# Side-chain preferences of a minibinder against an RNase H domain

Target sequence: MQDVNIYIETSFHGPARKDGEYLYLLECIRNGAPATREGRGAMERATENQLALTALAEALGRLNCPCELRIYTTCQHIINAMQNRWARQWQKNEWRNAKGTPVKNADLWEKILQELDPHRYLFTDEHHEYRQWMQSEFRKGKIT

Starting binder sequence: SSELTPEQQEEFNRLIRLLNRGEITSDDFVDALKALLSVDQLIRQAKIYLGEKVVVHLLSRALRESGVDYDGQNFIKD

Here is the predicted structure of the unmutated complex.
Amino acid sequence: MQDVNIYIETSFHGPARKDGEYLYLLECIRNGAPATREGRGAMERATENQLALTALAEALGRLNCPCELRIYTTCQHIINAMQNRWARQWQKNEWRNAKGTPVKNADLWEKILQELDPHRYLFTDEHHEYRQWMQSEFRKGKIT
Amino acid sequence: SSELTPEQQEEFNRLIRLLNRGEITSDDFVDALKALLSVDQLIRQAKIYLGEKVVVHLLSRALRESGVDYDGQNFIKD
């Protein structure tokens, strides 16, 4: 398996719903030098969770082989859902929460779990060397 | 030596402020630094400000945009 890092950043954090952006970077270390590819998008009236989940789904969808993944995100919803196995419990419970209502973003989550299945993976909220630069990319070209 | 002159430092600080405000891109910043600094000065400042990984990524992206696939990656779908 190839070792691939996925770095996810969103243009804002917290519970707001507003226009936002996401940026992701795929990194594979080859012969001591990284091979990297970026992707980005914009969403109207989105939450941080929707931006981060969309970025993750797009990044995973670009991989062409099973990988050993390290996935960096500060989105605590994703960190908690994966590290505490909440997403797998939701999957077992037909995508319903403890109240019996559909889990928010269930369709995105189902896609992500299907995309993760061929891989081995670890989710982390640790700092990474691309974060400051990725965040600066969201401020590029704005005129106010 | 490889230290910036006072004039270079002032212009570098101005370019940093523009970058942080989003008034120029990372690519514009690099292009301006090429005109301001020697190669040795440029390498030192780029590593300090951006970090080595970011510098490598931006160079690789610039090459790819000019039609050079420098890294020959095969882990991404075309």

The target is an RNase H type-1 domain-containing protein from Eubacteriales. The 78-residue binder lays its fourth helix across target strand residues L25, E27, T36 and E38 and the helical residues Y130 and W133. Its C-terminal loop runs past target R37 to the segment from G61 to N64.

Every structure and binding effect described here is a computational prediction, not a measurement. Each round makes replacements in the parent sequence, meaning the best design so far.

## The loops and the central helix

Round 1 makes the replacement L50R in a binder loop, where leucine only grazes target E129. Benchmarked against the parent sequence, the variant ranks far higher for predicted binding and is carried forward. Binder S26 gains a backbone hydrogen bond to target E137, while binder L58 leaves target W133. The arginine itself has no stable partner in this model, so its contacts do not explain the gain.

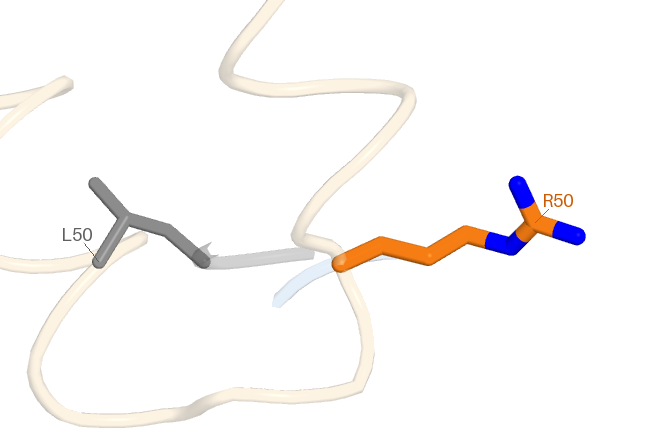
L50R, with the old binder laid onto the new pose, the old side chain gray and the new orange; target residues, otherwise blue, are too distant to draw. Dashes in these pictures mark polar contacts in a single prediction; only those that persist from model to model count as bonds in the text.

Round 2 tests G22I/D71H. Binder G22 brushes target K140, while D71 rests on target A35 and forms a salt bridge with R37. With both in place, the binder is expected to bind about the same, and neither is kept. I22 meets target Q132 and S136, and H71 lies along target A33 to A35, hydrogen bonding to the P34 backbone. These additions may offset the lost salt bridge.

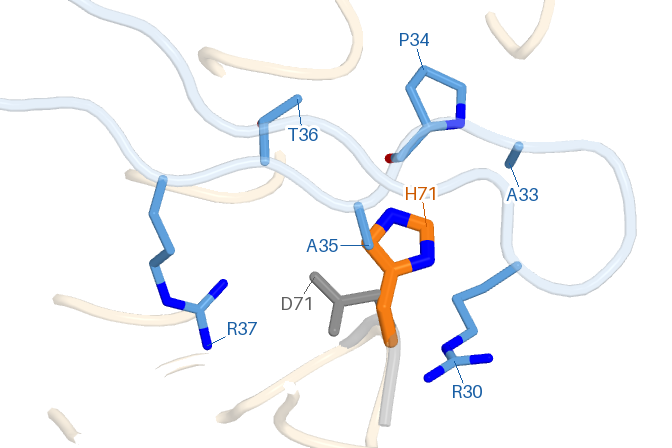
D71H beside target R30 and A33 to R37.

Round 3 introduces H57F/G72D. Binder H57 sits among target L25, T36, E38 and W133, hydrogen bonding to T36 and E38; G72 has no lasting contact. This variant is predicted to bind far more weakly and is set aside. Phenylalanine keeps the same neighbours without the hydrogen bonds, and D72 pairs with target R30. Leaving polar target groups unsatisfied against a nonpolar ring is a likely cost, although neither replacement is tested alone.

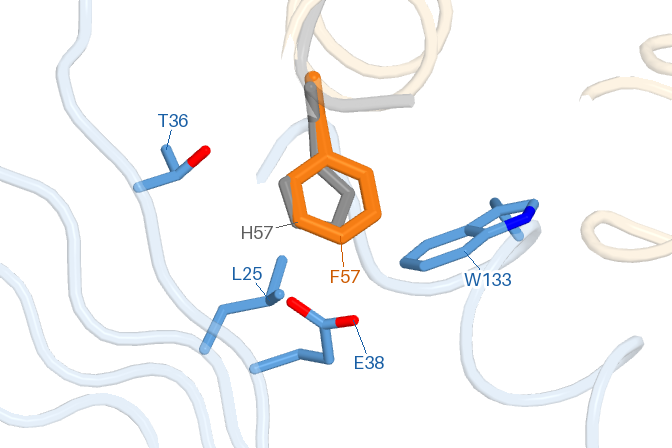
H57F among target L25, T36, E38 and W133.

## The C-terminal loop

Round 4 makes D69N, at an aspartate only marginally in contact with target R37. Under this replacement, computed affinity holds roughly steady, and the parent sequence stays. The asparagine hydrogen bonds to R37, suggesting that a neutral polar group serves as well as a charge here.

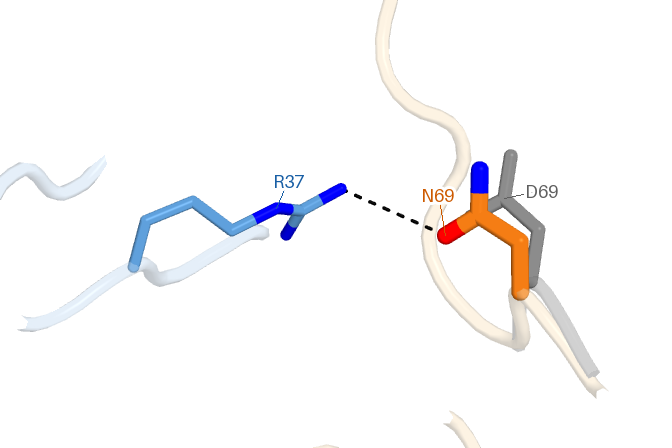
D69N beside target R37.

Round 5 tests I76E. The isoleucine lies against target L26, R37 and R62, and its backbone bonds to N64. Modelled binding afterwards is about the same, so I76 remains. Glutamate keeps the backbone bond and forms salt bridges with both arginines, perhaps compensating for the nonpolar contact lost at L26.

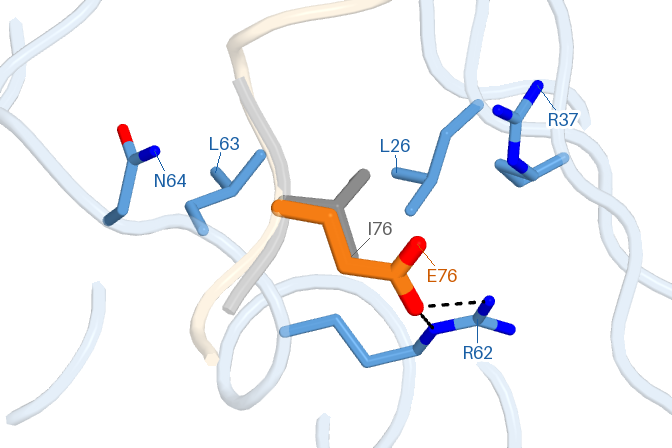
I76E with target L26, R37, R62 and N64.

Round 6 combines D71E/K77I. Binder D71 contacts target A35 and R37, while K77 lies along target R62 to N64 and bonds to the G61 and R62 backbones. Against the target, the pair makes for a worse predicted binder and is dropped. E71 keeps its contacts and adds hydrogen bonds to target T36. I77 retains only packing against target R62, and binder F75 loses its backbone pairing with target N64. A β-branched, nonpolar residue may unsettle this polar stretch, though the two effects are not separated.

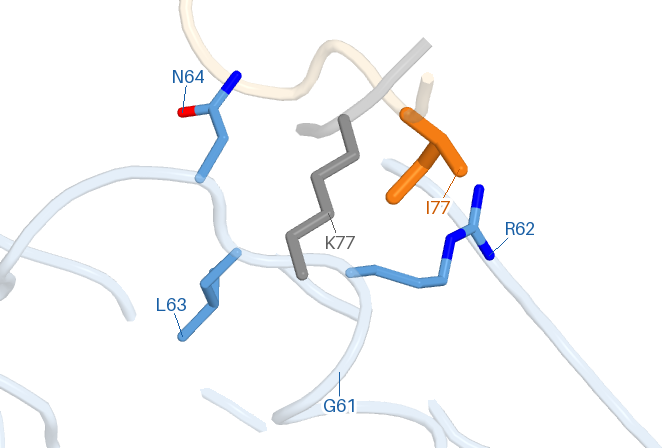
K77I along target G61 to N64.

Round 7 makes I76T, again replacing the isoleucine that touches target L26, R37 and R62. Compared with the parent sequence, the variant ranks about equally for predicted binding and is not adopted. Threonine keeps only the backbone bond to target N64, which implies that side-chain packing here contributes little.

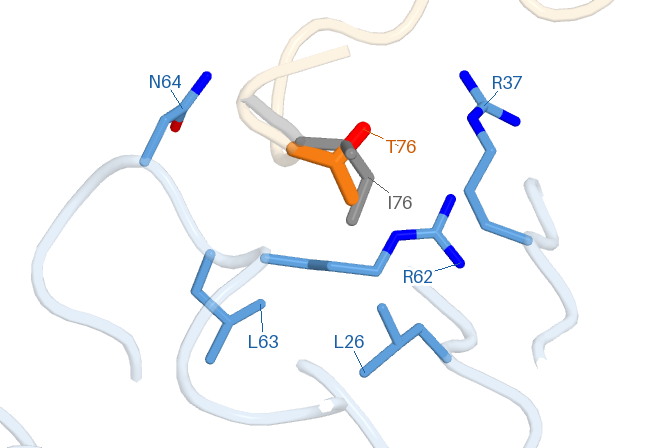
I76T with target L26, R37, R62 and N64.

Round 8 introduces F75Q/K77R. Binder F75 rests on target L26, C28, A35 and R37 and pairs with the N64 backbone; K77 follows target G61 to N64. With both in place, the binder is expected to bind better, and it becomes the parent sequence. Q75 turns to target Q2 and C65 while preserving the backbone pairing. R77 keeps the bonds to target G61 and R62 and adds others to N64 and the L63 backbone. Nearby, binder D71 and Q73 gain contacts with target R30 and C28, respectively. Richer hydrogen bonding may seat the loop better, but the credit belongs to the pair.

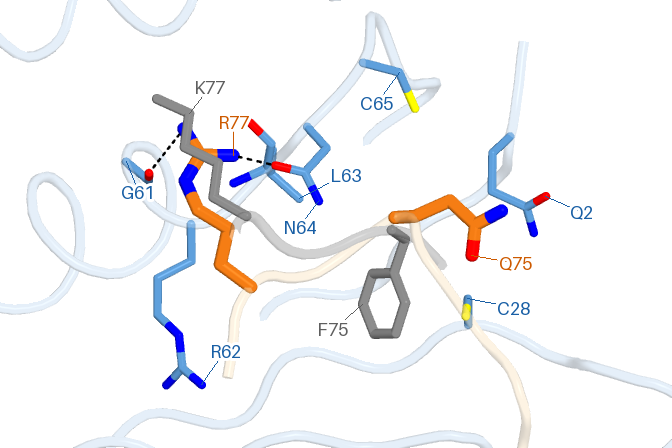
F75Q/K77R with target Q2, C28 and G61 to C65.

## The second helix and the tail

Round 9 tests S26G/Q75T. Binder S26 hydrogen bonds to target W133 and E137, and Q75 touches target Q2 and C65. The variant is predicted to bind about as strongly as the parent sequence, which is retained. Glycine loses the side-chain bonds but keeps the backbone bond to E137, and threonine reproduces the glutamine's contacts. The serine hydroxyl therefore seems dispensable.

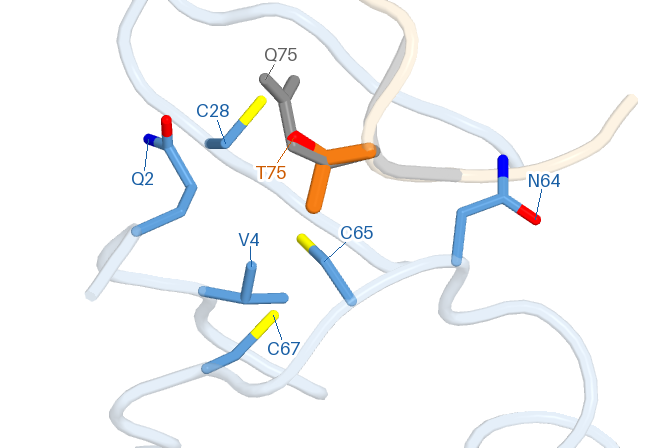
Q75T near target Q2, C28, N64 and C65.

Round 10 makes Q75S, shortening the side chain that meets target Q2 and C65. Under this replacement, computed affinity is essentially level, and Q75 stays. Serine gives up both contacts but still pairs with the target N64 backbone, suggesting that the main chain matters most here.

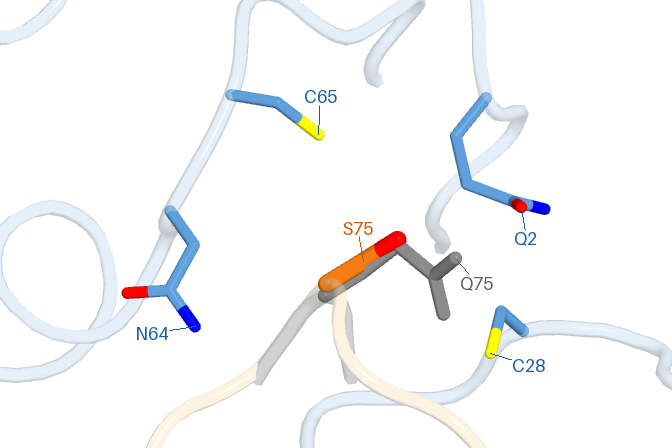
Q75S near target Q2, C28, N64 and C65.

Round 11 introduces S26D, at the serine bonded to target W133 and E137. Predicted binding afterwards is far weaker, and the replacement is discarded. The variant cannot be placed reliably on the target, so its contacts are unknown. Since glycine is tolerated, repulsion from target E137 or crowding is a likelier cause than loss of the hydroxyl.

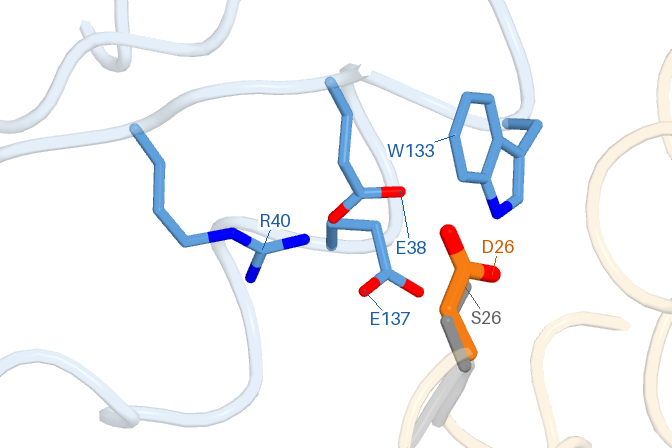
S26D, laid onto the earlier design's pose, with target E38, R40, W133 and E137.

Round 12 combines Q75M/R77S. Binder Q75 touches target Q2 and C65, and R77 bonds along target G61 to N64. The pair makes for an essentially unchanged binder in the prediction and is not kept. Methionine adds contact with target C28, while serine still hydrogen bonds to target R62 and N64. Position 77 may thus depend more on hydrogen bonding than on length or charge.

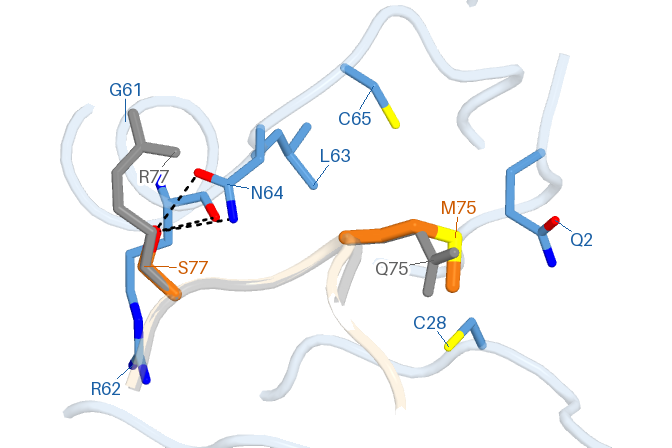
Q75M/R77S with target Q2, C28 and G61 to C65.

## Across the target's strands

Round 13 tests E3R/G72N. Binder E3 has no persistent target contact, and the G72 backbone bonds to target R30. Set against the parent sequence, the variant ranks about equally for modelled binding, and neither replacement is retained. R3 also finds no partner, and N72 only skims target R30 and R37. Binder D69 and D71 gain polar contacts around target T36 and R37, possibly balancing the bonds lost at R30.

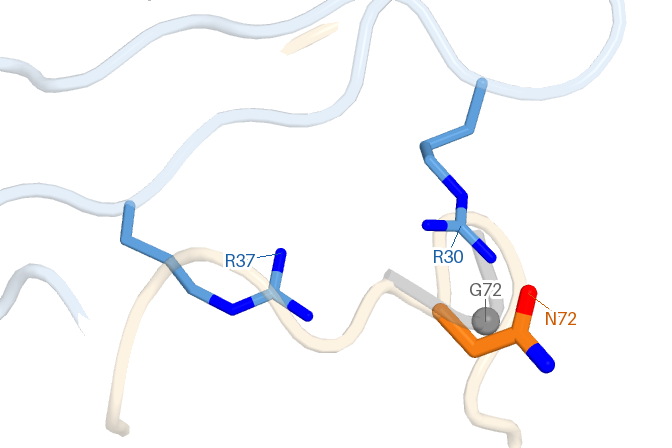
G72N near target R30 and R37.

Round 14 makes R61K. This binder arginine forms a salt bridge with target E38 but lies near the like charge of target R40. With lysine in place, the binder is expected to bind much the same, so R61 stays. Lysine rests against E38 and preserves the bridge, which suggests that either positive side chain suffices.

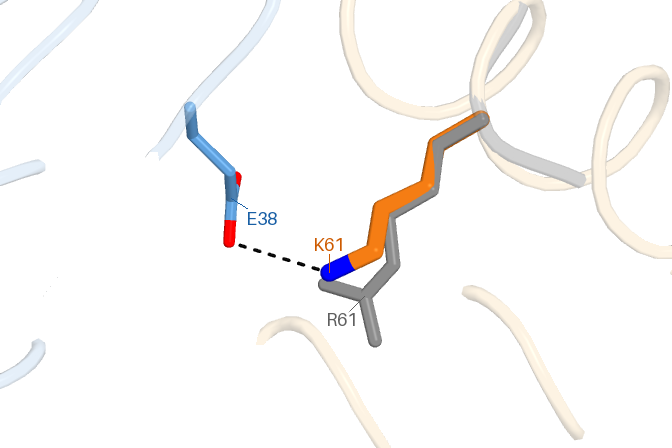
R61K beside target E38.

Round 15 introduces R64Q, where the binder's arginine leans on target R37 despite their shared charge. The variant is predicted to bind more weakly and is rejected. Glutamine still touches R37 and adds a bond to the target T36 backbone, so local contacts do not explain the decline. Farther away, binder S26 loses its backbone bond to target E137 as binder D27 pairs with target K140, hinting at a shift in pose.

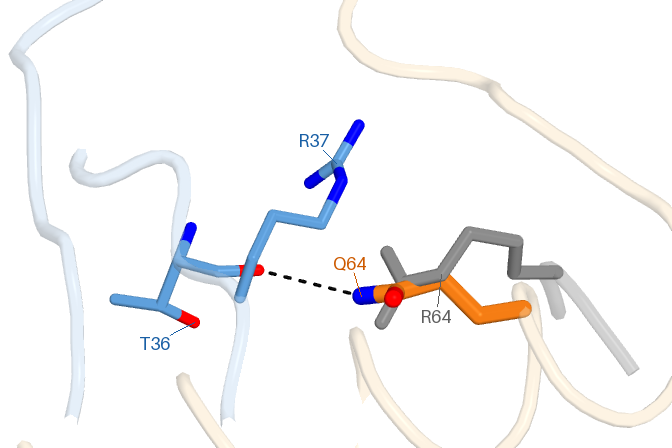
R64Q beside target T36 and R37.

Round 16 tests V56W, at a valine resting on target P34. Under this replacement, computed affinity holds about steady, and valine is retained. Tryptophan extends to target A33 and bonds to the P34 backbone, while binder R77 loses its bond to target N64. The site appears to accept bulk without rewarding it.

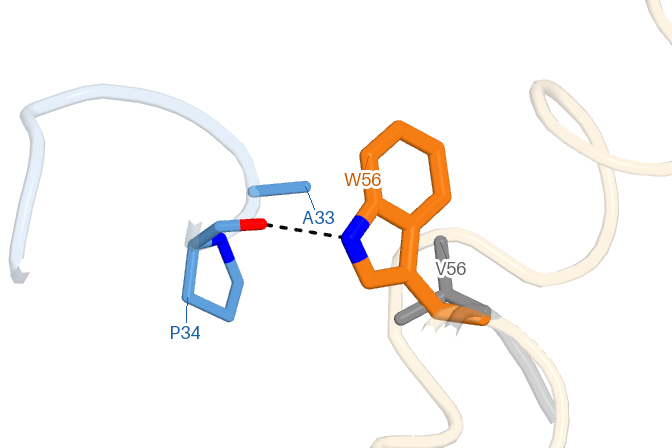
V56W beside target A33 and P34.

Round 17 combines R64L/D78Y. Both binder residues contact target R37, R64 by packing and D78 through a salt bridge. Modelled binding afterwards is weaker, and the parent sequence stands. Leucine keeps the packing, but tyrosine makes only glancing contact with target R37 and R62. The lost bridge may contribute, as may the backbone bond from binder S26 to target E137, which disappears here as it does with R64Q.

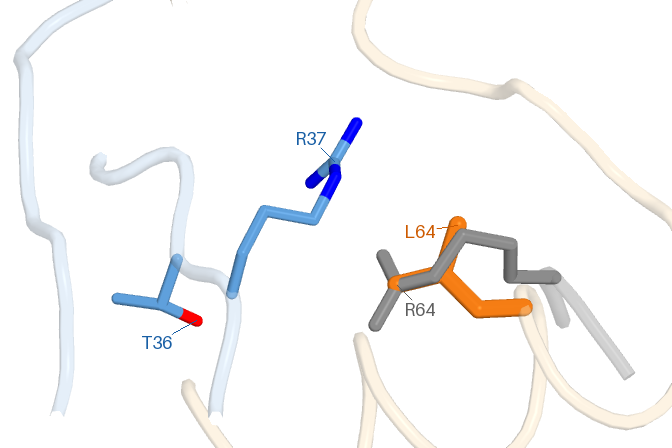
R64L beside target T36 and R37.

## The interface as a whole

The best design carries L50R/F75Q/K77R. It ranks far above the start for predicted binding, and its interface is modelled with confidence. In this complex, binder R50 reaches the backbone of target N31 and G32, a possible reason for its benefit.

Final binder sequence: SSELTPEQQEEFNRLIRLLNRGEITSDDFVDALKALLSVDQLIRQAKIYRGEKVVVHLLSRALRESGVDYDGQNQIRD

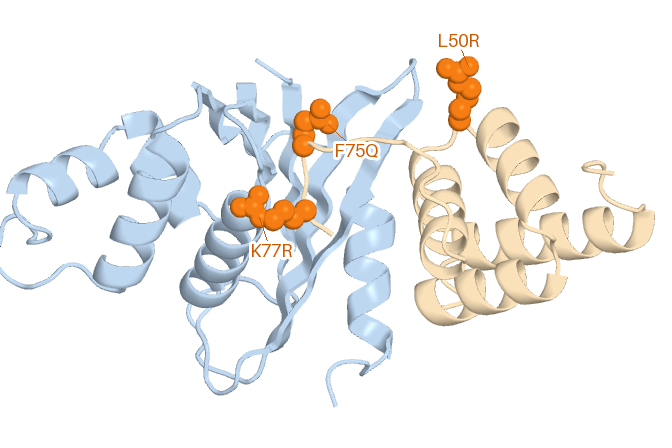
The final complex, with the target pale blue, the binder pale orange and side chains that differ from the start as orange spheres.

The predictions favor a binder held by a central helix and a hydrogen-bonded tail. In and beside the helix, they favor arginine at 50 and 64, histidine at 57 to satisfy target T36 and E38, and a positive residue at 61 facing E38. Binder K53, paired with target E27 and E129, and binder V54, against target W133, complete this face but are never varied. In the tail, they favor backbone pairing with target R62 and N64, supported by a hydrogen-bonding side chain at 77. Glutamine, threonine, serine and methionine all appear acceptable at binder position 75, and positions 56, 69 and 76 also tolerate change.

Binder position 26 is best kept small and uncharged beside target E137. The predictions argue against aspartate there and against glutamine at 64. On the evidence of paired replacements, they also discourage phenylalanine at 57, isoleucine at 77, and leucine at 64 together with tyrosine at 78.